Target, the endolysin of Acyrthosiphon pisum secondary endosymbiont phage 1: MHISEKGLVLIKRYEGLRLKAYQCRAGRWTLGYGHTHNLNIGDVITQEQAEAFLREDIAQVTALLNTQIKVPLTQNQYDAICSLVFNIGMTAFTTSTLLKKLNVGDYSGASAEFMKWSKAKVNGKRTPLPGLIKRRQAEKALFESA

Starting design, an 84-residue minibinder: QLKLNLNAEGPDDFKELRKSYFEVVMQLPDDKLERILKRQEKKLGEEKFDKLFDLLYESENAKDVLAFLKSFQEALDEVEEEDQ

Here is the predicted structure of the unmutated complex.
């Protein structure tokens, strides 16, 4: 499967666009649409470079999903999982209860698992973040939609 | 002023309670939601807040969901009063 335009819009909405490297609430340096790899403080990119990073990052996520998910997905379910994995990372997903429940056909149980990534480490403490709460709820709603 | 639906009449009411919470949360600015959650954590203590926060999404028992939502509504009301 491949991500749809709806999935791309969802990722762009919640990642936002930054053409200058910045540090997110969790302390991670980011650039473009949530890109975190191979960047330097003070890096500046164009819109076209941001789109290229996004395509590269999404391609890694979709390759992972296509190998790890053993059950049928609707396009909305696929897009929702793409957005989640893009944000939480591929290692967190491969070891997740969400993936385990999904691969036994427990779609309802998998849907409930989205909200487990509503916290981030802020000054050494796992703290619920409003942006993550809202993003996870939107991703869960997409996963549950027909 | 935003109000949660805190009515629970049956075993499946936890779904409607979650929907009410979701609708309220999506209408709140991030800064205000953060203030509400910090207020709620202070009132409950860190351990109880963490437990109830997880149960909000995981439990199929309306009482667990209600416990979180009642303290959330109290914190919401206090924050709204401060902003007046």
């Amino acid at each position: 499967m491949h991500i749809s335009e709806k999935g791309l819009v969802l990722i762009k909405r919640y990642e936002g666009l930054r053409l200058k490297a910045y540090q997110c609430r969790a302390g991670r340096w980011t650039l473009g649409y949530g890109h975190t790899h191979n960047l330097n403080i003070g890096d500046v990119i164009t819109q076209e470079q941001a789109e290229a990073f996004l395509r590269e990052d999404i391609a890694q996520v979709t390759a992972l999903l296509n190998t790890q998910i053993k059950v049928p997905l609707t396009q909305n379910q696929y897009d929702a999982i793409c957005s989640l994995v893009f944000n939480i990372g591929m290692t967190a997903f491969t070891t997740s209860t969400l993936l385990k429940k999904l691969n036994v056909g427990d779609y309802s149980g998998a849907s409930a698992e989205f909200m487990k990534w509503s916290k981030a480490k802020v000054n050494g403490k796992r703290t619920p973040l409003p942006g993550l709460i809202k993003r996870r709820q939107a991703e869960k709603a997409l996963f549950e939609s027909a | 002023q935003l109000k949660l639906n805190l009515n629970a009449e049956g075993p499946d009411d936890f779904k409607e309670l979650r929907k009410s919470y979701f609708e309220v949360v999506m209408q709140l600015p991030d800064d205000k939601l953060e203030r509400i959650l910090k207020r709620q954590e202070k009132k409950l203590g860190e351990e109880k807040f963490d437990k109830l926060f997880d149960l909000l999404y995981e439990s199929e028992n309306a009482k667990d969901v209600l416990a979180f939502l009642k303290s959330f509504q109290e914190a919401l009301d206090e924050v709204e009063e401060e902003d007046q």

The site on the target comprised helical residues (Met115, Lys116, Pro130, Gly131, Ile133, Lys134, Gln137), strand residues (Lys119, Lys125, Pro128) and loop residues (Arg25, Ser118). It thus mixed nonpolar surface with positive charge, and the binder faced it with three helices and a loop. No candidate was made or assayed; all structures and binding outcomes were computed.

## Candidate 1

The variant combining p.Met26Asp, p.Glu34Asp and p.Glu46Arg was predicted to lower affinity and was set aside. Binder Asp26 lost methionine's packing against target Lys134, and the shortened Asp34 lost the salt bridge to target Arg25. Binder Arg46 replaced a salt bridge to target Lys125 with a like-charge pairing. Any of these could have contributed.

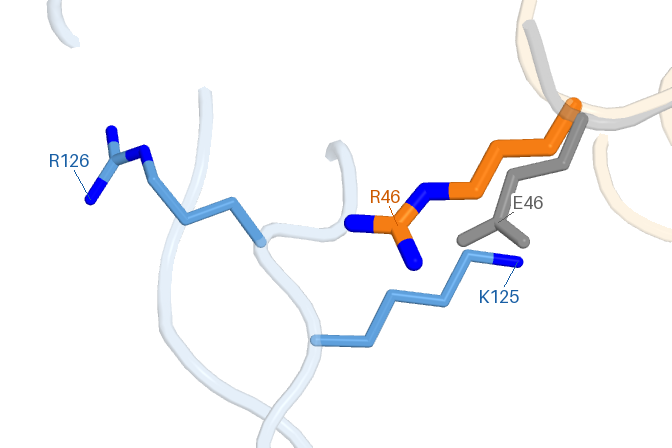
The p.Glu46Arg mutation, old side chain gray and new orange, with target Lys125 and Arg126 in blue. Each close-up shows one of several predicted models, with close polar atoms joined by dashes; the text counts only contacts that most of the models share.

## Candidate 2

With p.Phe22Gln, p.Met26Gln and p.Tyr57Trp, the modelled hold was about as tight as before, so the start remained the running best. On helix 1, both glutamines kept their predecessors' packing, and Gln26 added a hydrogen bond to target Gln137. On helix 3, Trp57 still covered target Met115 but lacked tyrosine's bond to Gln137. Gain and loss may have cancelled.

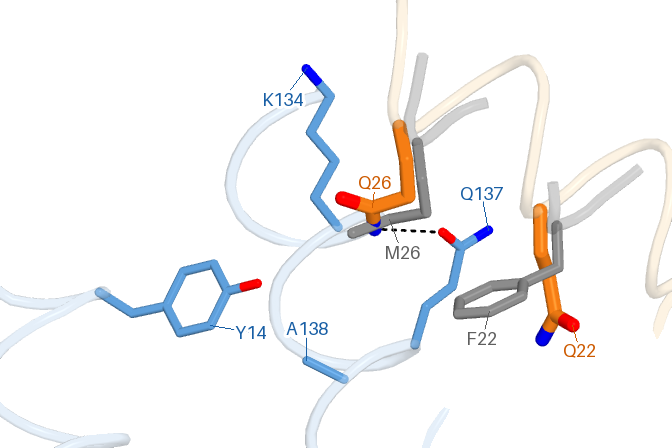
Mutations p.Met26Gln and p.Phe22Gln, with target Tyr14, Lys134 and Gln137.

## Candidate 3

Introducing p.Pro29Glu left a binder predicted to be about equally good, and it was not kept. Either loop residue only grazed target Lys134, so the added charge apparently found no firm partner.

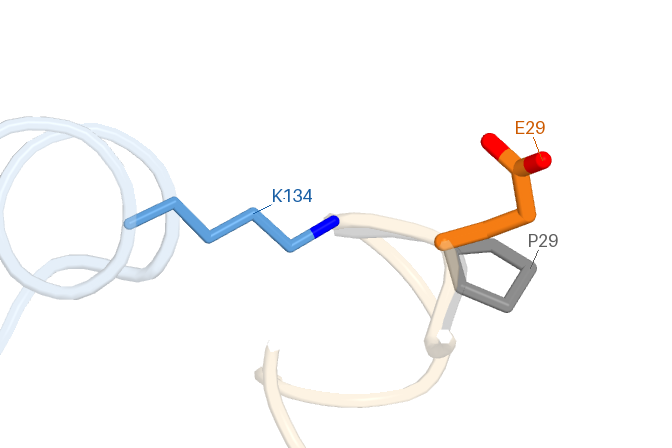
The p.Pro29Glu mutation, with target Lys134.

## Candidate 4

Variant p.Asp30Leu was predicted to lower affinity sharply and was discarded. On helix 2, Asp30 had rested on target Pro130 and formed a salt bridge with target Lys134. Leucine packed against both but could not pair with the charge, suggesting that nonpolar contact was a poor substitute for the carboxylate.

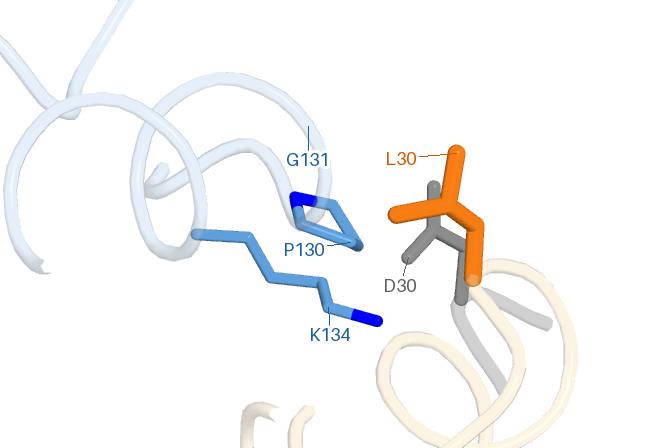
The p.Asp30Leu mutation, with target Pro130, Gly131 and Lys134.

## Candidate 5

Together, p.Asp12Asn, p.Tyr21Trp and p.Ile36Val tightened the computed hold, giving a new running best. On helix 1, Tyr21 had only brushed target Ile133 and Gln137, whereas the larger tryptophan packed against Ile133. Binder positions 12 and 36 made no lasting target contact. The indole was a plausible cause, although this candidate did not isolate it.

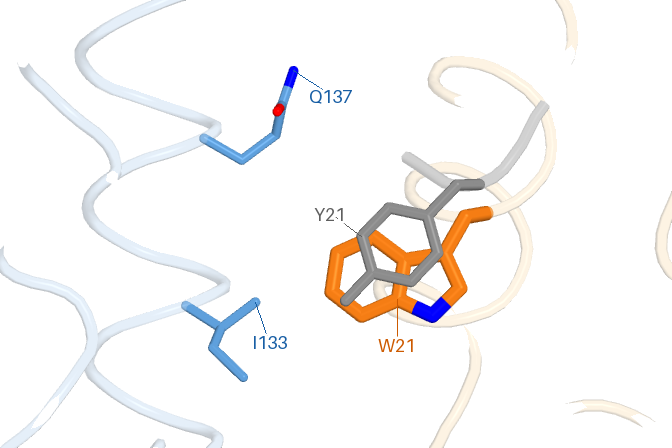
The p.Tyr21Trp mutation, with target Ile133 and Gln137.

## Candidate 6

Swapping in p.Lys43Arg, p.Asp54Thr and p.Tyr57Phe left predicted binding about the same, and the set was dropped. Binder position 43 stayed out of contact, Thr54 gave up the salt bridge to target Lys119, and Phe57 remained against target Met115. A bridge gained between binder Glu58 and target Lys116 may have offered some compensation.

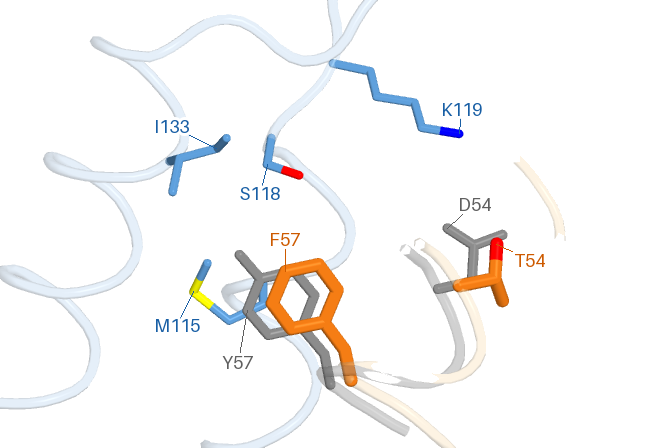
Mutations p.Tyr57Phe and p.Asp54Thr, with target Met115, Ser118, Lys119 and Ile133.

## Candidate 7

Variant p.Glu46Trp was computed to be affinity-preserving and was not adopted. This helix 3 tryptophan lost the salt bridge to target Lys125 but still lay against it, and hydrogen-bonded to the backbone of target Arg126. The exchange appeared roughly even.

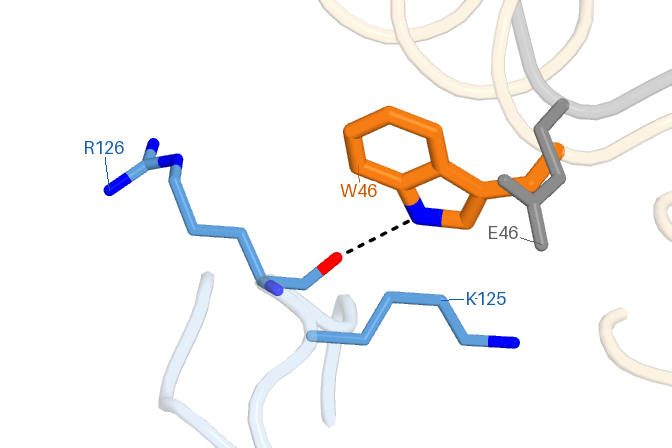
The p.Glu46Trp mutation, with target Lys125 and Arg126.

## Candidate 8

After p.Leu33Val, the modelled hold was neither clearly tighter nor looser, and leucine stayed. Both side chains reached target Pro130 from helix 2, so a smaller aliphatic group seemed sufficient against the proline ring.

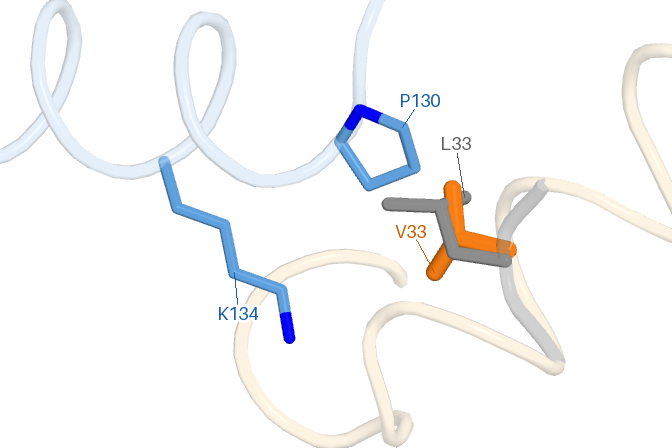
The p.Leu33Val mutation, with target Pro130 and Lys134.

## Candidate 9

Introducing p.Trp21Met gave a binder of similar expected strength, and tryptophan was retained. Methionine lost the packing against target Ile133, yet little followed. This cast doubt on that contact as the sole explanation for candidate 5.

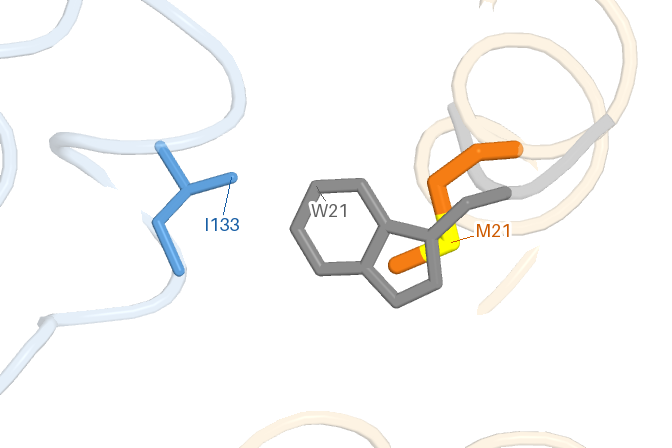
The p.Trp21Met mutation, with target Ile133.

## Candidate 10

The variant carrying p.Phe22Tyr, p.Val25Ala and p.Met26Leu was predicted to lower affinity slightly and was not kept. On helix 1, Tyr22 and Leu26 preserved packing against target Gln137 and Lys134 respectively, while Ala25 no longer skimmed target Ile133. Binder Asp50 also lost a salt bridge to target Lys119. Either loss might explain the small decline.

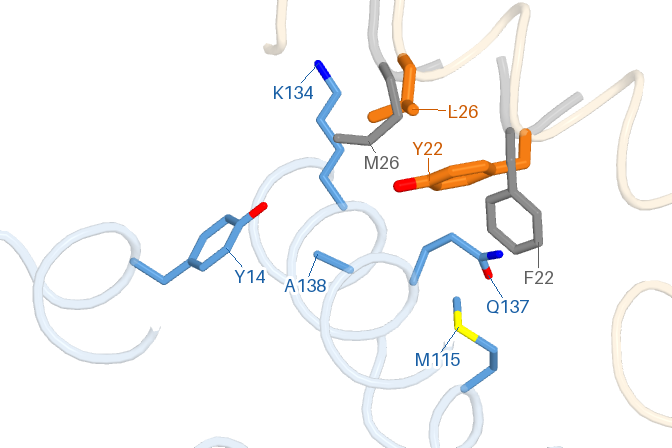
Mutations p.Phe22Tyr and p.Met26Leu, with target Met115, Lys134 and Gln137.

## Candidate 11

Combining p.Phe22Leu, p.Pro29Glu and p.Phe53Leu loosened the predicted hold, so the running best stood. On helix 3, Phe53 had spanned target Lys119, Pro128 and Ile133; leucine reached only Pro128, and neighbouring binder Asp54 lost its salt bridge. Binder Leu22 still met target Gln137, and Glu29 had earlier been neutral, making the missing ring at 53 the likeliest, though unproven, cause.

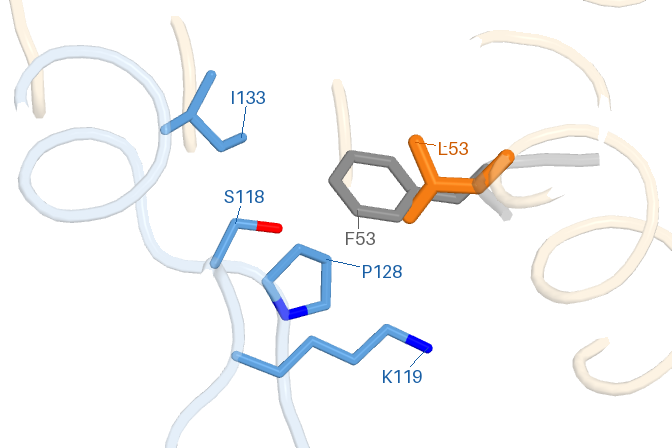
The p.Phe53Leu mutation, with target Lys119, Pro128 and Ile133.

## Candidate 12

Swapping in p.Met26Glu left computed binding essentially unchanged, and methionine remained. Glutamate traded packing against target Lys134 for a hydrogen bond to target Gln137, suggesting that this helix 1 position accepted a polar group long enough to find a partner.

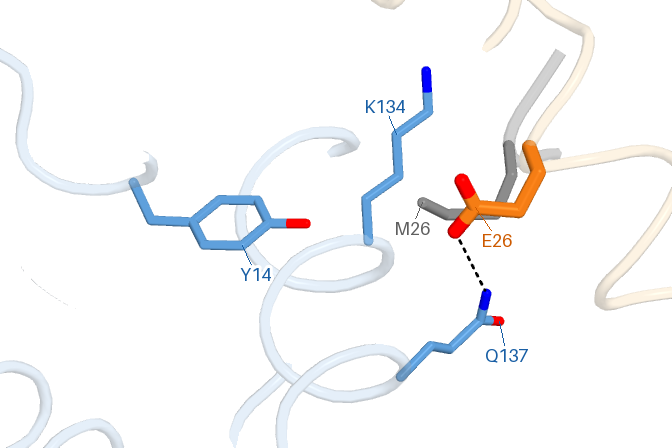
The p.Met26Glu mutation, with target Tyr14, Lys134 and Gln137.

## Candidate 13

Variant p.Tyr57Phe was predicted to enhance affinity and became the running best. Both rings packed against target Met115, so the contacts alone did not explain the gain. Tyrosine's initial hydrogen bond to target Gln137 was already absent in candidate 5, and removing an unpaired hydroxyl may have eased burial. In candidate 6, the accompanying mutations could have masked this benefit.

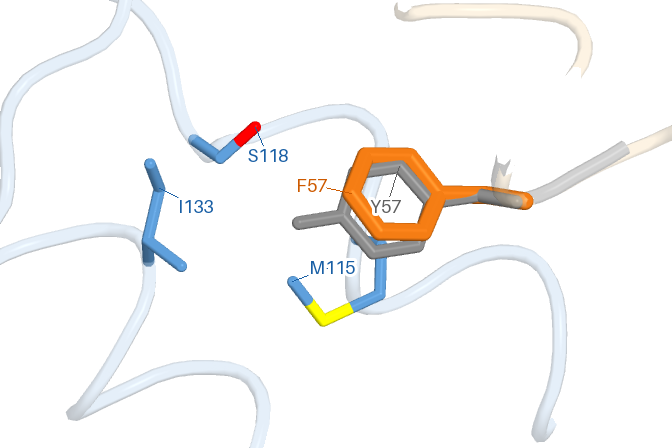
The p.Tyr57Phe mutation, with target Met115, Ser118 and Ile133.

## Candidate 14

With p.Glu34Lys, p.Leu37Phe and p.Phe57Tyr, the modelled hold was looser, and the set was rejected. On helix 2, charge reversal at 34 removed the salt bridge to target Arg25, while Phe37 gained packing against target Ile133. The lost bridge and the hydroxyl restored at binder position 57 were both plausible liabilities.

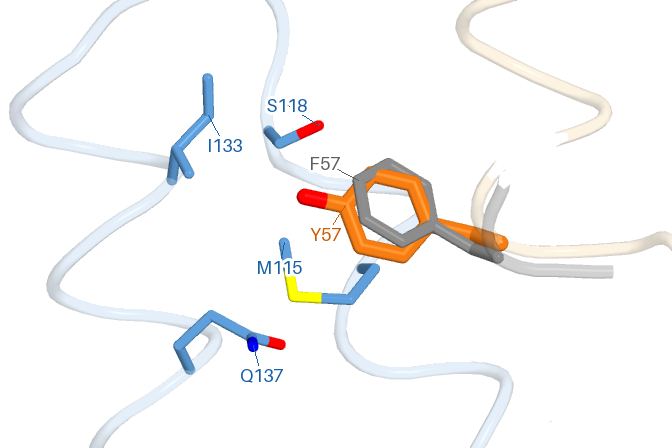
The p.Phe57Tyr mutation, with target Met115, Ser118, Ile133 and Gln137.

## Candidate 15

Introducing p.Phe22Ile, p.Lys51Arg, p.Phe53Tyr and p.Lys63Asp gave a binder predicted to be stronger, and all four were carried forward. Binder Tyr53 kept the aromatic packing and added a hydrogen bond to target Ser118. Binder Ile22 retained target Gln137 but lost Met115, while positions 51 and 63 had no persistent target contact. The new bond was an attractive explanation, but was never examined separately.

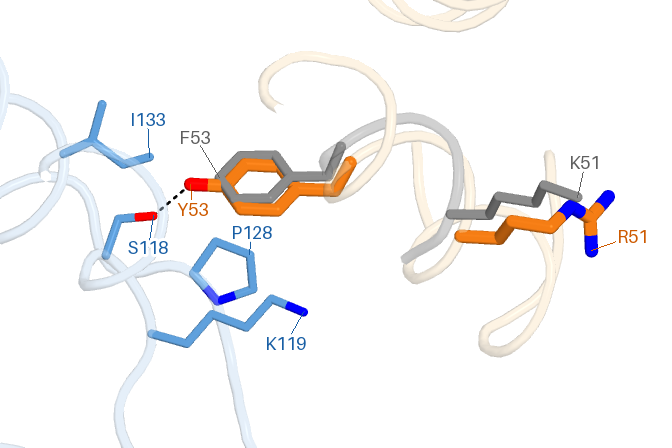
Mutations p.Phe53Tyr and p.Lys51Arg, with target Ser118, Lys119, Pro128 and Ile133.

## Candidate 16

Variant p.Phe57Tyr was computed to be affinity-lowering, and phenylalanine stayed. Packing against target Met115 persisted, but the hydroxyl made no bond to the target. Elsewhere, binder Trp21 and Glu34 lost their contacts with target Ile133 and Arg25, although binder Glu58 gained a salt bridge. The result mirrored candidate 13, supporting a preference for the plain ring.

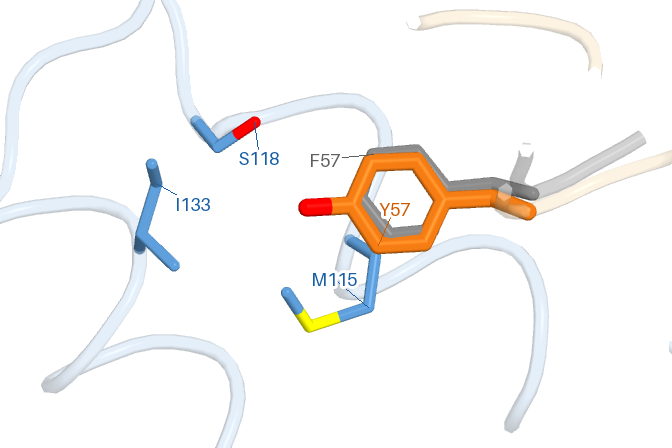
The p.Phe57Tyr mutation, with target Met115, Ser118 and Ile133.

## Candidate 17

After p.Phe49Trp, the predicted hold was much the same, and the mutation was not kept. Either ring on helix 3 rested against target Pro128. The extra bulk found no new partner, and accompanied lost contacts from binder Asp50 to target Lys119 and from binder Tyr53 to target Ile133.

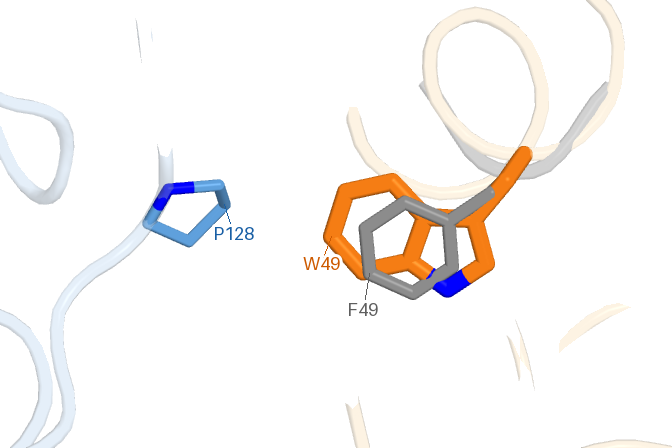
The p.Phe49Trp mutation, with target Pro128.

## The resulting design

Candidate 15 was the best overall: QLKLNLNAEGPNDFKELRKSWIEVVMQLPDDKLERVLKRQEKKLGEEKFDRLYDLLFESENADDVLAFLKSFQEALDEVEEEDQ

It carried p.Asp12Asn, p.Tyr21Trp, p.Phe22Ile, p.Ile36Val, p.Lys51Arg, p.Phe53Tyr, p.Tyr57Phe and p.Lys63Asp. Its interface was modelled with confidence, and its predicted binding was far better than that of the start.

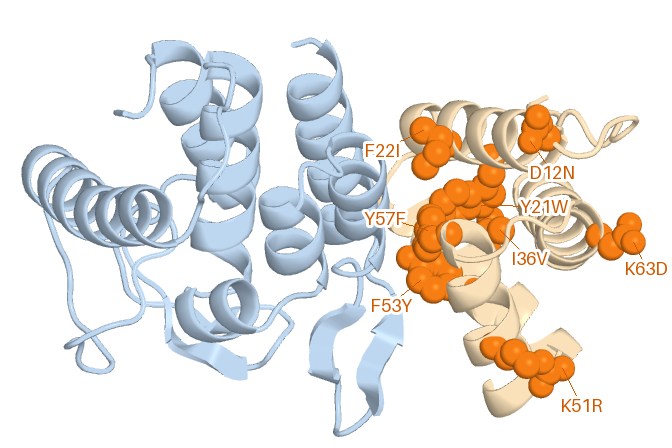
The final complex, with the target pale blue, the binder pale orange and side chains differing from the start as orange spheres.

## What the predictions favoured

The predictions favoured aromatic residues along binder helix 3: a ring at 49 against target Pro128, tyrosine at 53 spanning target Lys119, Pro128 and Ile133 while bonding to Ser118, and phenylalanine at 57 against target Met115. Of these, only the preference at 57 was established by single mutations. Binder positions 21, 22, 26 and 33 supplied further packing against target Ile133, Gln137, Lys134 and Pro130 respectively, and tolerated some variation.

Around this packing, the models favoured acidic side chains facing the target's positive charges, most clearly binder Asp30 at target Lys134, which also bonded to the backbone of binder Leu28. Binder Glu34 paired with target Arg25, Glu41 and Glu46 with target Lys125, and Asp50 and Asp54 with target Lys119, although the bridges from 46 and 54 appeared replaceable.

The clearest things to avoid were a nonpolar replacement for binder Asp30 and a tyrosine at 57. Evidence from combined mutations also argued, less firmly, against removing the ring at 53, placing positive charge at 34 or 46, and shortening 26 or 34 to aspartate.